Ranking nanobody variants against a Paramecium assembly factor

The starting design was a nanobody set against the helices of succinate dehydrogenase assembly factor 3 from Paramecium, with all three of its binding loops (CDRs) touching the target. All structures and outcomes here were computed, and none was measured in a laboratory.

Target, possibly one domain of the protein: MDQLKGIGMQVFYTILKQHRRKLRPEMRILGDAYVKEEFRQAHQKANQEQYIEFLKRWAIYIEELDKSKQIGRDLTSEEKALLNEDQIDNLAKLKEFSKQQKSE

Starting nanobody: EVQLVESGGGLVQPGGSLRLSCAASGFTFSFYPMSWVRQAPGKGLEWIGRITQFGNTYYNPSLKSLVTISRDNSKNTLYLQMNSLRAEDTATYYCARNSYFSFQQTVDALDYWGQGTTVTVSS

Modelled complex:
């Protein structure tokens, strides 16, 4: 399990690298927050079979992201409804930060 | 064949509690997040919440104090506990399997649905 978690951290950092390459700042901030929480849950709670399947799905996501054009859109009402209060608040703060960084 | 079968619906008095179940088959239940959705008569779908394959829960903020989602992976069963029910909670309740992956789609798109179980809260 510890060696498998080592592989998982390599996948995790690959996802974050791809988010910097492929996502607009708004979607990058959301995507980074989402993947960080998913890996935290998996590292705390997944058994070995669940963790292997979890990594396979993220590998497919990396492949899909590699093929995609840059992704950036506002969240729909349904997507916002699926986030908790902390995630919604963090999104609002991160959107303000992104506007400040982009003000050239 | 993916199948989701809800049960536990029925008539309940205002202020009462009810536990719905969803029996899953045709896929490895422990690998997937699952959601509950409801539809009141003549209204649109309302997402209730999600439980991840690892047991973490996320709720529609307007329903958070009313509901608790849980799962038993050894029984391939998803649960919805509802408390302090009111007439406005009368609806058909659906369980659904989350499509796990995509920011390119509506987040947490639901790819398989049960047929629903009806809850009537009547005073």
């Amino acid at each position: 399990m510890d060696q498998l978690k080592g592989i998982g951290m390599q996948v995790f950092y690959t996802i974050l690298k791809q988010h910097r390459r492929k996502l607009r700042p708004e979607m990058r901030i959301l995507g980074d927050a989402y993947v960080k929480e998913e890996f935290r849950q998996a590292h705390q709670k997944a058994n070995q079979e669940q963790y292997i399947e979890f990594l396979k799905r993220w590998a497919i996501y990396i492949e899909e992201l590699d093929k995609s054009k840059q992704i950036g859109r506002d969240l729909t009402s349904e997507e916002k409804a699926l986030l908790n209060e902390d995630q919604i608040d963090n999104l609002a703060k991160l959107k303000e930060f992104s506007k400040q960084q982009k003000s050239e | 064949e993916v199948q989701l079968v809800e049960s536990g619906g029925g008539l309940v008095q205002p202020g009462g509690s009810l536990r719905l179940s969803c029996a899953a088959s045709g896929f490895t239940f422990s690998f997937y997040p699952m959601s509950w959705v409801r539809q009141a008569p003549g209204k649109g779908l309302e997402w209730i919440g999600r439980i991840t394959q690892f047991g973490n829960t996320y709720y529609n903020p307007s329903l958070k104090s009313l509901v608790t989602i849980s799962r038993d992976n050894s029984k391939n069963t998803l649960y919805l506990q509802m408390n302090s029910l009111r007439a406005e909670d009368t609806a058909t309740y659906y369980c659904a399997r989350n499509s796990y992956f995509s920011f390119q789609q509506t987040v947490d798109a639901l790819d398989y649905w049960g047929q629903g179980t009806t809850v009537t809260v009547s005073s």

Numbering runs sequentially along each chain, without an antibody scheme. CDR1 lay against target Glu49, Gln50, Glu53 and Arg57, and CDR2 covered the patch around target Gln41. CDR3 reached target Leu30, Tyr34, Arg57 and Tyr61. Each design was built from and compared with the baseline, meaning the best design so far.

The first design carried p.Gln53Glu in CDR2, where the glutamine had made a backbone hydrogen bond to target Gln50. Predicted affinity was higher, and this became the baseline. Binder Glu53 formed a salt bridge with target Arg57, and binder Pro33 settled against the same arginine. The charge pairing probably outweighed repulsion from nearby target Glu38.

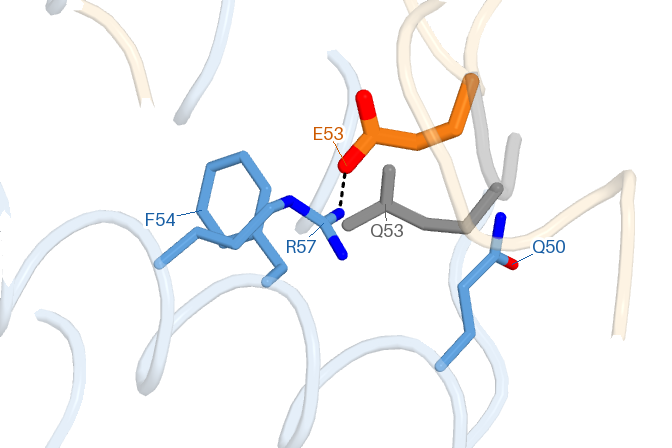
The p.Gln53Glu site, with the old side chain gray, the new one orange, and target Gln50, Phe54 and Arg57 blue. Throughout, dashed lines are the polar contacts of just the one model drawn; the text follows the consensus of the predictions, so the two can differ.

In CDR1, p.Phe31Asn replaced a ring that rested on target Glu49 and Gln50 while its backbone bonded to Arg57. Predicted affinity was similar, so the baseline stood. Asparagine preserved those contacts and hydrogen-bonded to target Glu49, suggesting that the ring was dispensable.

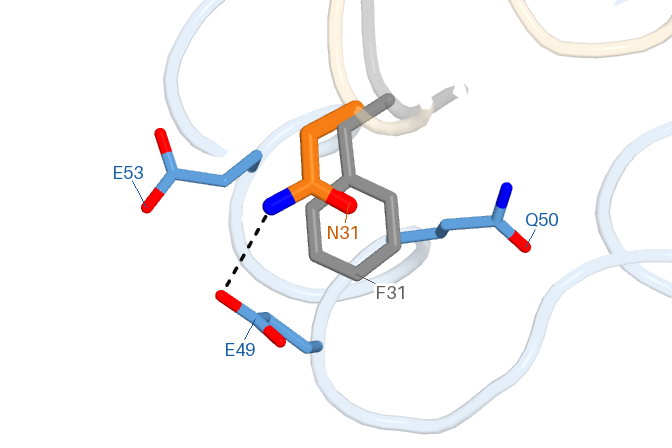
The p.Phe31Asn site beside target Glu49, Gln50 and Glu53.

The pair p.Gln105Ile/p.Leu110Glu changed two CDR3 residues with no lasting hold on the target. It left predicted affinity about level and was set aside. Ile105 reached target Glu78 and Glu79 to no evident net benefit, while Glu110 stayed out of contact.

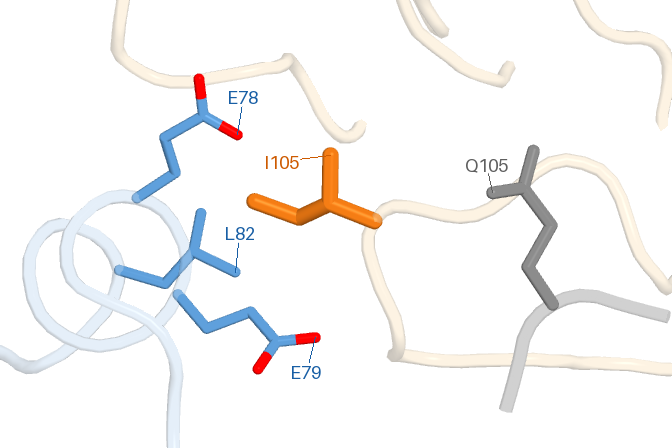
The p.Gln105Ile site with target Glu78, Glu79 and Leu82, the old binder overlaid on the new pose.

With p.Ser99Gly, CDR3 lost a serine that only grazed target Arg57 and Ile60. Expected affinity hardly moved, and the baseline stayed. Glycine still brushed Arg57, so the hydroxyl seemed to contribute little.

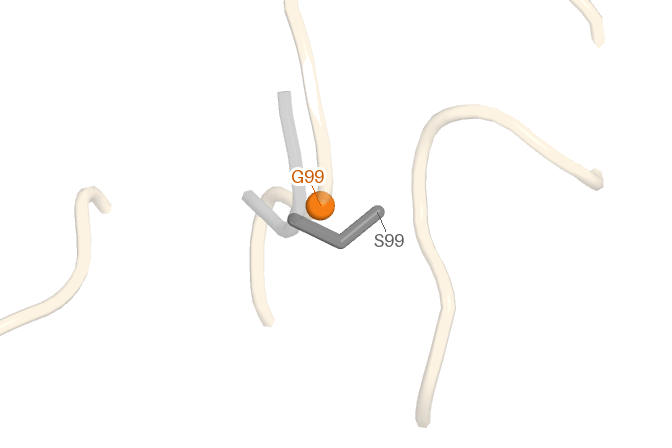
The p.Ser99Gly site, with no target residue near enough to draw.

The CDR2 mutation p.Tyr59Arg replaced a tyrosine that had no consistent partner on the target. Predicted affinity was essentially unchanged, and tyrosine was retained. Arginine found no partner either, which may explain the indifference.

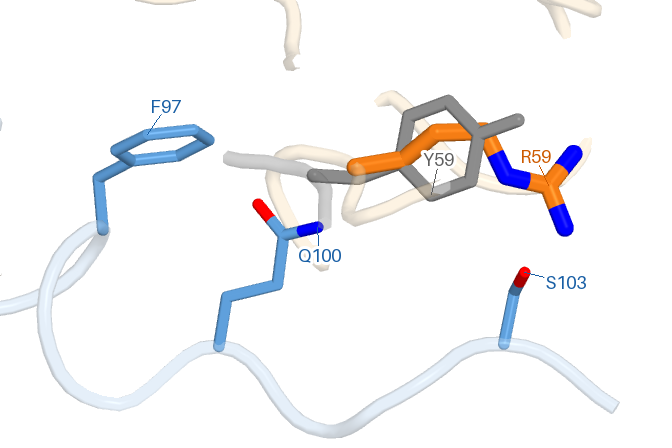
The p.Tyr59Arg site with target Phe97, Gln100 and Ser103.

Next came p.Tyr32Gly/p.Asn56Asp. The tyrosine had lightly touched target Glu53 and Arg57, and the asparagine had hydrogen-bonded to target Glu38. The pair was expected to reduce affinity and was dropped. Asp56 rested on target Gln41 but traded the hydrogen bond for a negative charge beside target Glu37 and Glu38. Repulsion was a plausible cause, although losing the tyrosine may also have mattered.

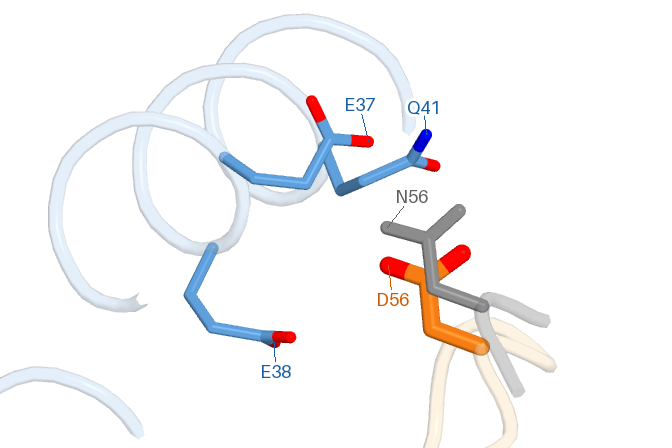
The p.Asn56Asp site with target Glu37, Glu38 and Gln41.

The mutation p.Phe54Met exchanged a CDR2 ring nestled among target Gln41, Ala42, Lys45, Ala46 and Phe54. Predicted affinity was lower, so phenylalanine stayed. Methionine touched only target Ala42, Ala46 and Gln50, and a backbone hydrogen bond to Lys45 disappeared. A thin, flexible chain probably filled this patch less well than a broad ring.

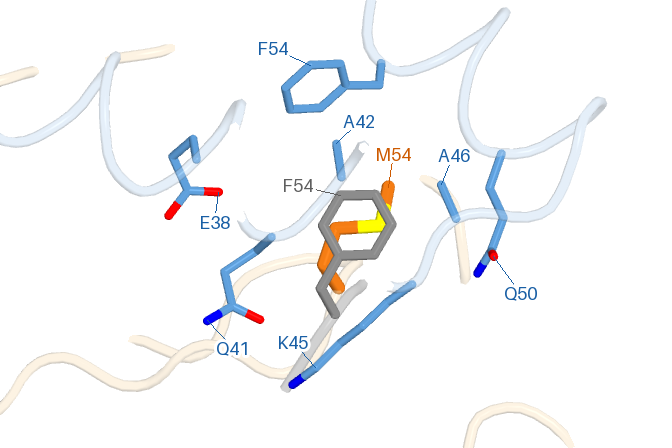
The p.Phe54Met site amid target Gln41, Ala42, Lys45, Ala46, Gln50 and Phe54.

In p.Pro33Ser/p.Glu53Trp, both old residues had engaged target Arg57, one by packing and one by charge. Predicted affinity was far lower, and the design was discarded. No reliable binding pose emerged, so new contacts could not be assigned. Losing the salt bridge, adding bulk or loosening CDR1 could each have contributed.

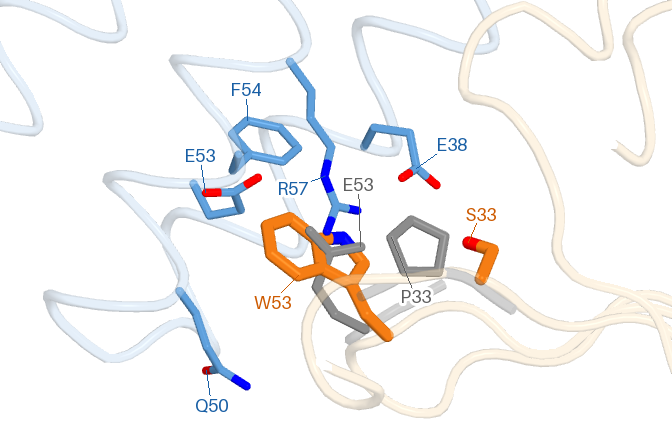
The p.Pro33Ser/p.Glu53Trp sites with target Glu38, Gln50, Glu53, Phe54 and Arg57.

Back in CDR1, p.Phe31His altered the ring lying on target Glu49 and Gln50. Affinity was expected to remain about the same, and the baseline held. Histidine kept both contacts and the backbone bond to target Arg57, and also touched target Glu53. As with asparagine, the backbone seemed to matter more than the side chain.

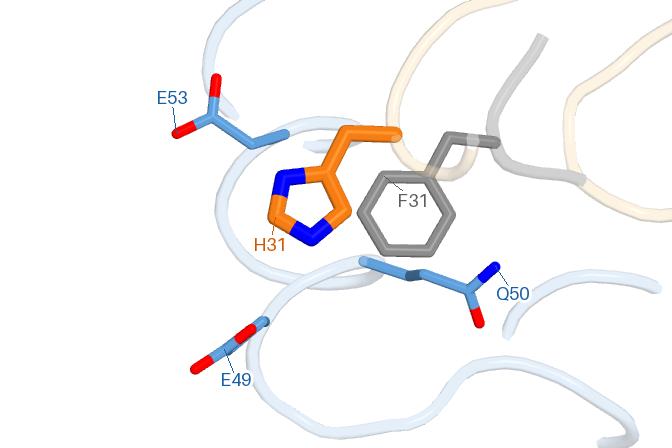
The p.Phe31His site beside target Glu49, Gln50 and Glu53.

In CDR3, p.Phe101Pro removed a ring that leaned on target Tyr34, Trp58 and Tyr61 in the baseline. The mutation was expected to enhance affinity and was carried forward. Proline sat against target Tyr34, Arg57 and Trp58, while binder Tyr32 reached target Arg57 and binder Gln104 reached target Met27. A more compact residue may have let the loop seat better.

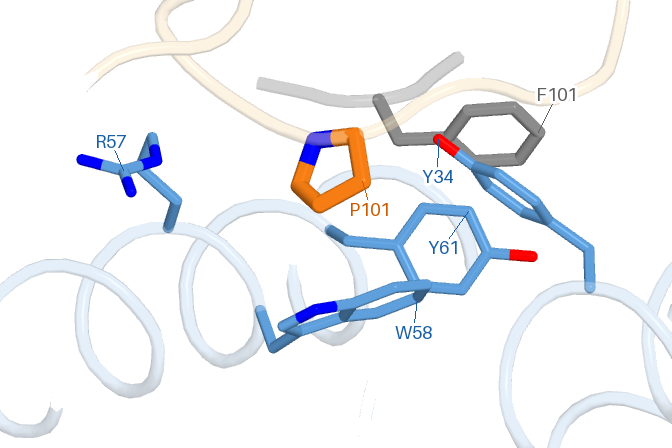
The p.Phe101Pro site with target Tyr34, Arg57, Trp58 and Tyr61.

The design p.Asn98Asp/p.Ser99Gly changed neighbors that skimmed target Arg57, with the serine also near Ile60. Predicted affinity was higher, and both mutations joined the baseline. Their contacts remained faint and did not explain the gain. Asp98 might have favored the arginine's positive charge, especially as glycine alone had been neutral earlier, but it was never tested separately.

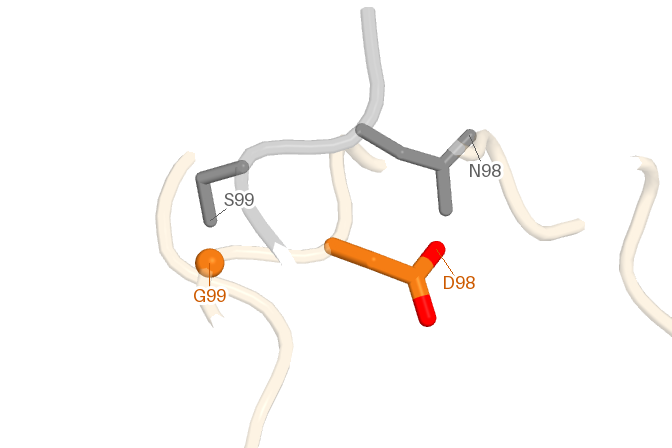
The p.Asn98Asp/p.Ser99Gly sites, with no target residue close enough to show.

With p.Gln104Leu, a glutamine resting on target Met27 gave way to a hydrophobic side chain. Predicted affinity was comparable, and glutamine stayed. Leucine retained that contact and reached target Arg73, apparently adding little.

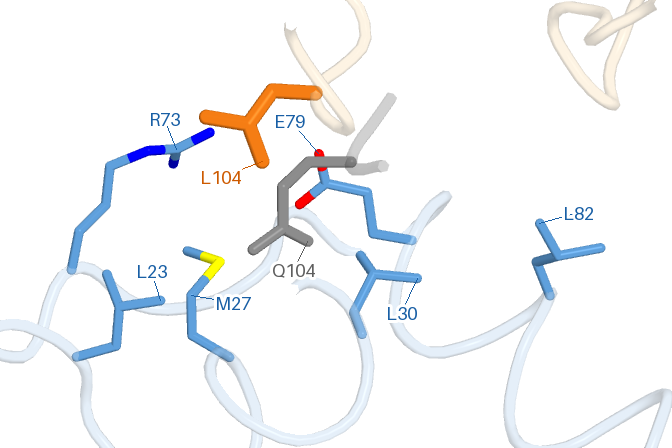
The p.Gln104Leu site with target residues including Met27, Leu30 and Arg73.

The mutation p.Phe103Gln replaced a ring surrounded by target Leu23, Met27, Leu30, Gly31, Tyr34 and Tyr61. There was little change in predicted affinity, so the baseline remained. Glutamine hydrogen-bonded to target Tyr61 and the backbone of Gly31, which may have compensated for the lost hydrophobic packing.

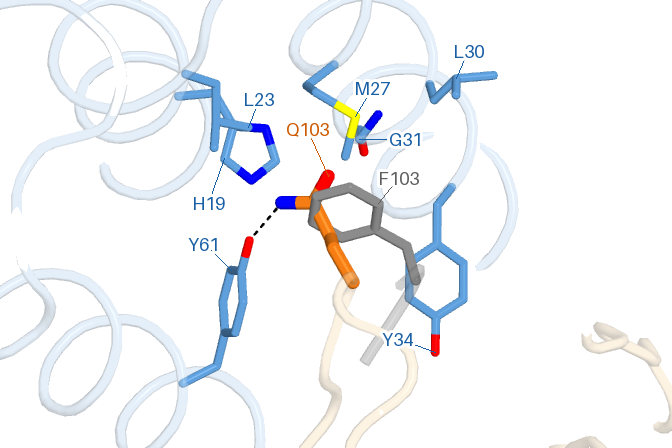
The p.Phe103Gln site amid target Leu23, Met27, Leu30, Gly31, Tyr34 and Tyr61.

In p.Phe31Asn/p.Pro101Ser, the outgoing phenylalanine had touched target Glu49, Gln50 and Glu53, and the proline had touched target Arg57 and Trp58. Together the mutations were expected to enhance affinity, and both were kept. Ser101 preserved the packing and added a backbone-to-backbone hydrogen bond with target Arg57, while binder Ser102 met target Tyr61. Asn31 still contacted target Gln50 and Arg57. Serine has the backbone NH that proline lacks, a possible source of the gain, though its effect was not isolated.

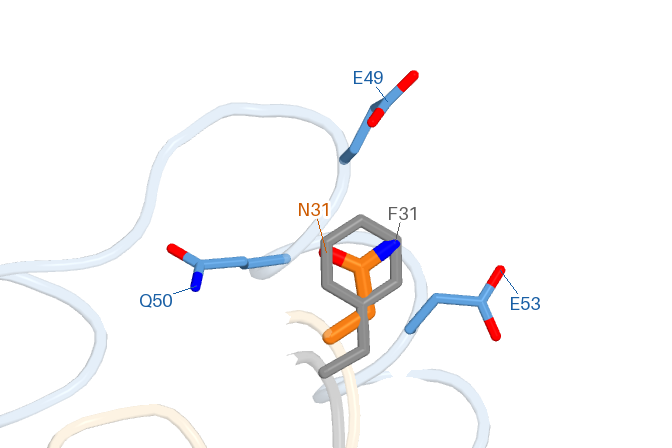
The p.Phe31Asn site with target Glu49, Gln50 and Glu53.

The pair p.Pro33Trp/p.Gly99Asp replaced a proline pressed against target Arg57 and a glycine just brushing Arg57 and Ile60. It was expected to reduce affinity sharply and was rejected. Trp33 lay on target Tyr34 and Glu38 instead, and Asp99 made no stable contact. In the shifted pose, CDR1 lost contacts with target Gln50 and binder Glu53 approached the like-charged target Glu38. Tryptophan's bulk may have displaced the loops, but the aspartate could have shared the blame.

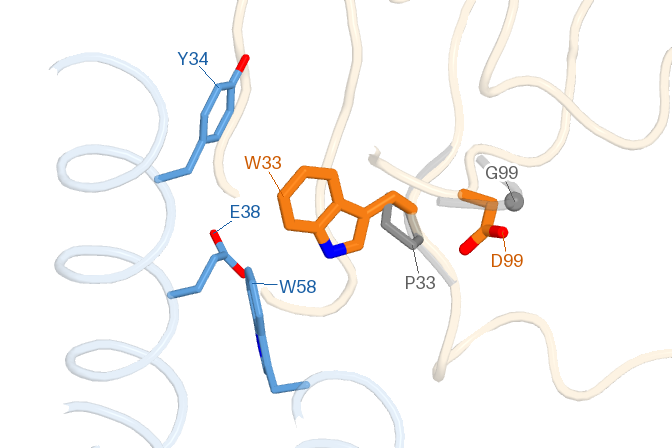
The p.Pro33Trp/p.Gly99Asp sites with target Tyr34, Glu38 and Trp58, the old binder overlaid on the new pose.

The design p.Ser101Gly/p.Asp108Gly removed a serine lying against target Arg57 and Trp58 and an aspartate with no regular target contact. Predicted affinity was lower, and neither mutation was kept. Gly101 held the backbone bond but lost the packing, and binder Ser102 left target Tyr61. Reduced contact and a floppier CDR3 were both possible causes.

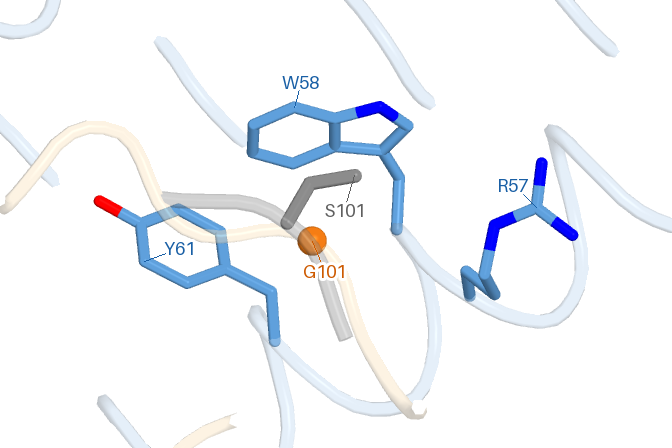
The p.Ser101Gly site with target Arg57, Trp58 and Tyr61, the old binder overlaid on the new pose.

The best design overall carried p.Phe31Asn/p.Gln53Glu/p.Asn98Asp/p.Ser99Gly/p.Phe101Ser. Its predicted affinity was far higher than that of the start, and its interface was modelled with confidence.

Best design: EVQLVESGGGLVQPGGSLRLSCAASGFTFSNYPMSWVRQAPGKGLEWIGRITEFGNTYYNPSLKSLVTISRDNSKNTLYLQMNSLRAEDTATYYCARDGYSSFQQTVDALDYWGQGTTVTVSS

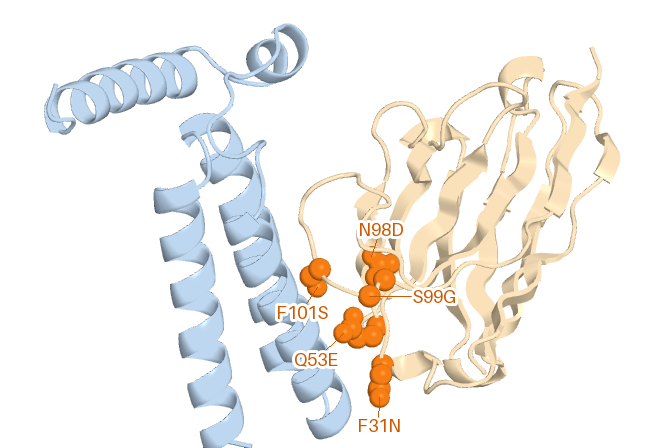
The whole final complex, with the target pale blue, the binder pale orange and side chains that differ from the start as orange spheres.

The predictions favored a binder organized around target Arg57, with a salt bridge from binder Glu53, packing from Pro33 and Tyr100, and backbone hydrogen bonds from positions 31 and 101. Binder position 101 did best with a compact side chain, and position 54 preferred an aromatic ring to methionine. Asp98 and Gly99 were favored as a pair. Binder position 31 accepted aromatic or polar residues, and position 103 accepted either a hydrophobic ring or a hydrogen-bonding glutamine.

The predictions argued against giving up binder Phe54. Less certainly, because these mutations came in pairs, they disfavored replacing binder Pro33, putting tryptophan at 53 or aspartate at 99, introducing glycine at 32, 101 or 108, and placing an acid at 56 beside target Glu37 and Glu38.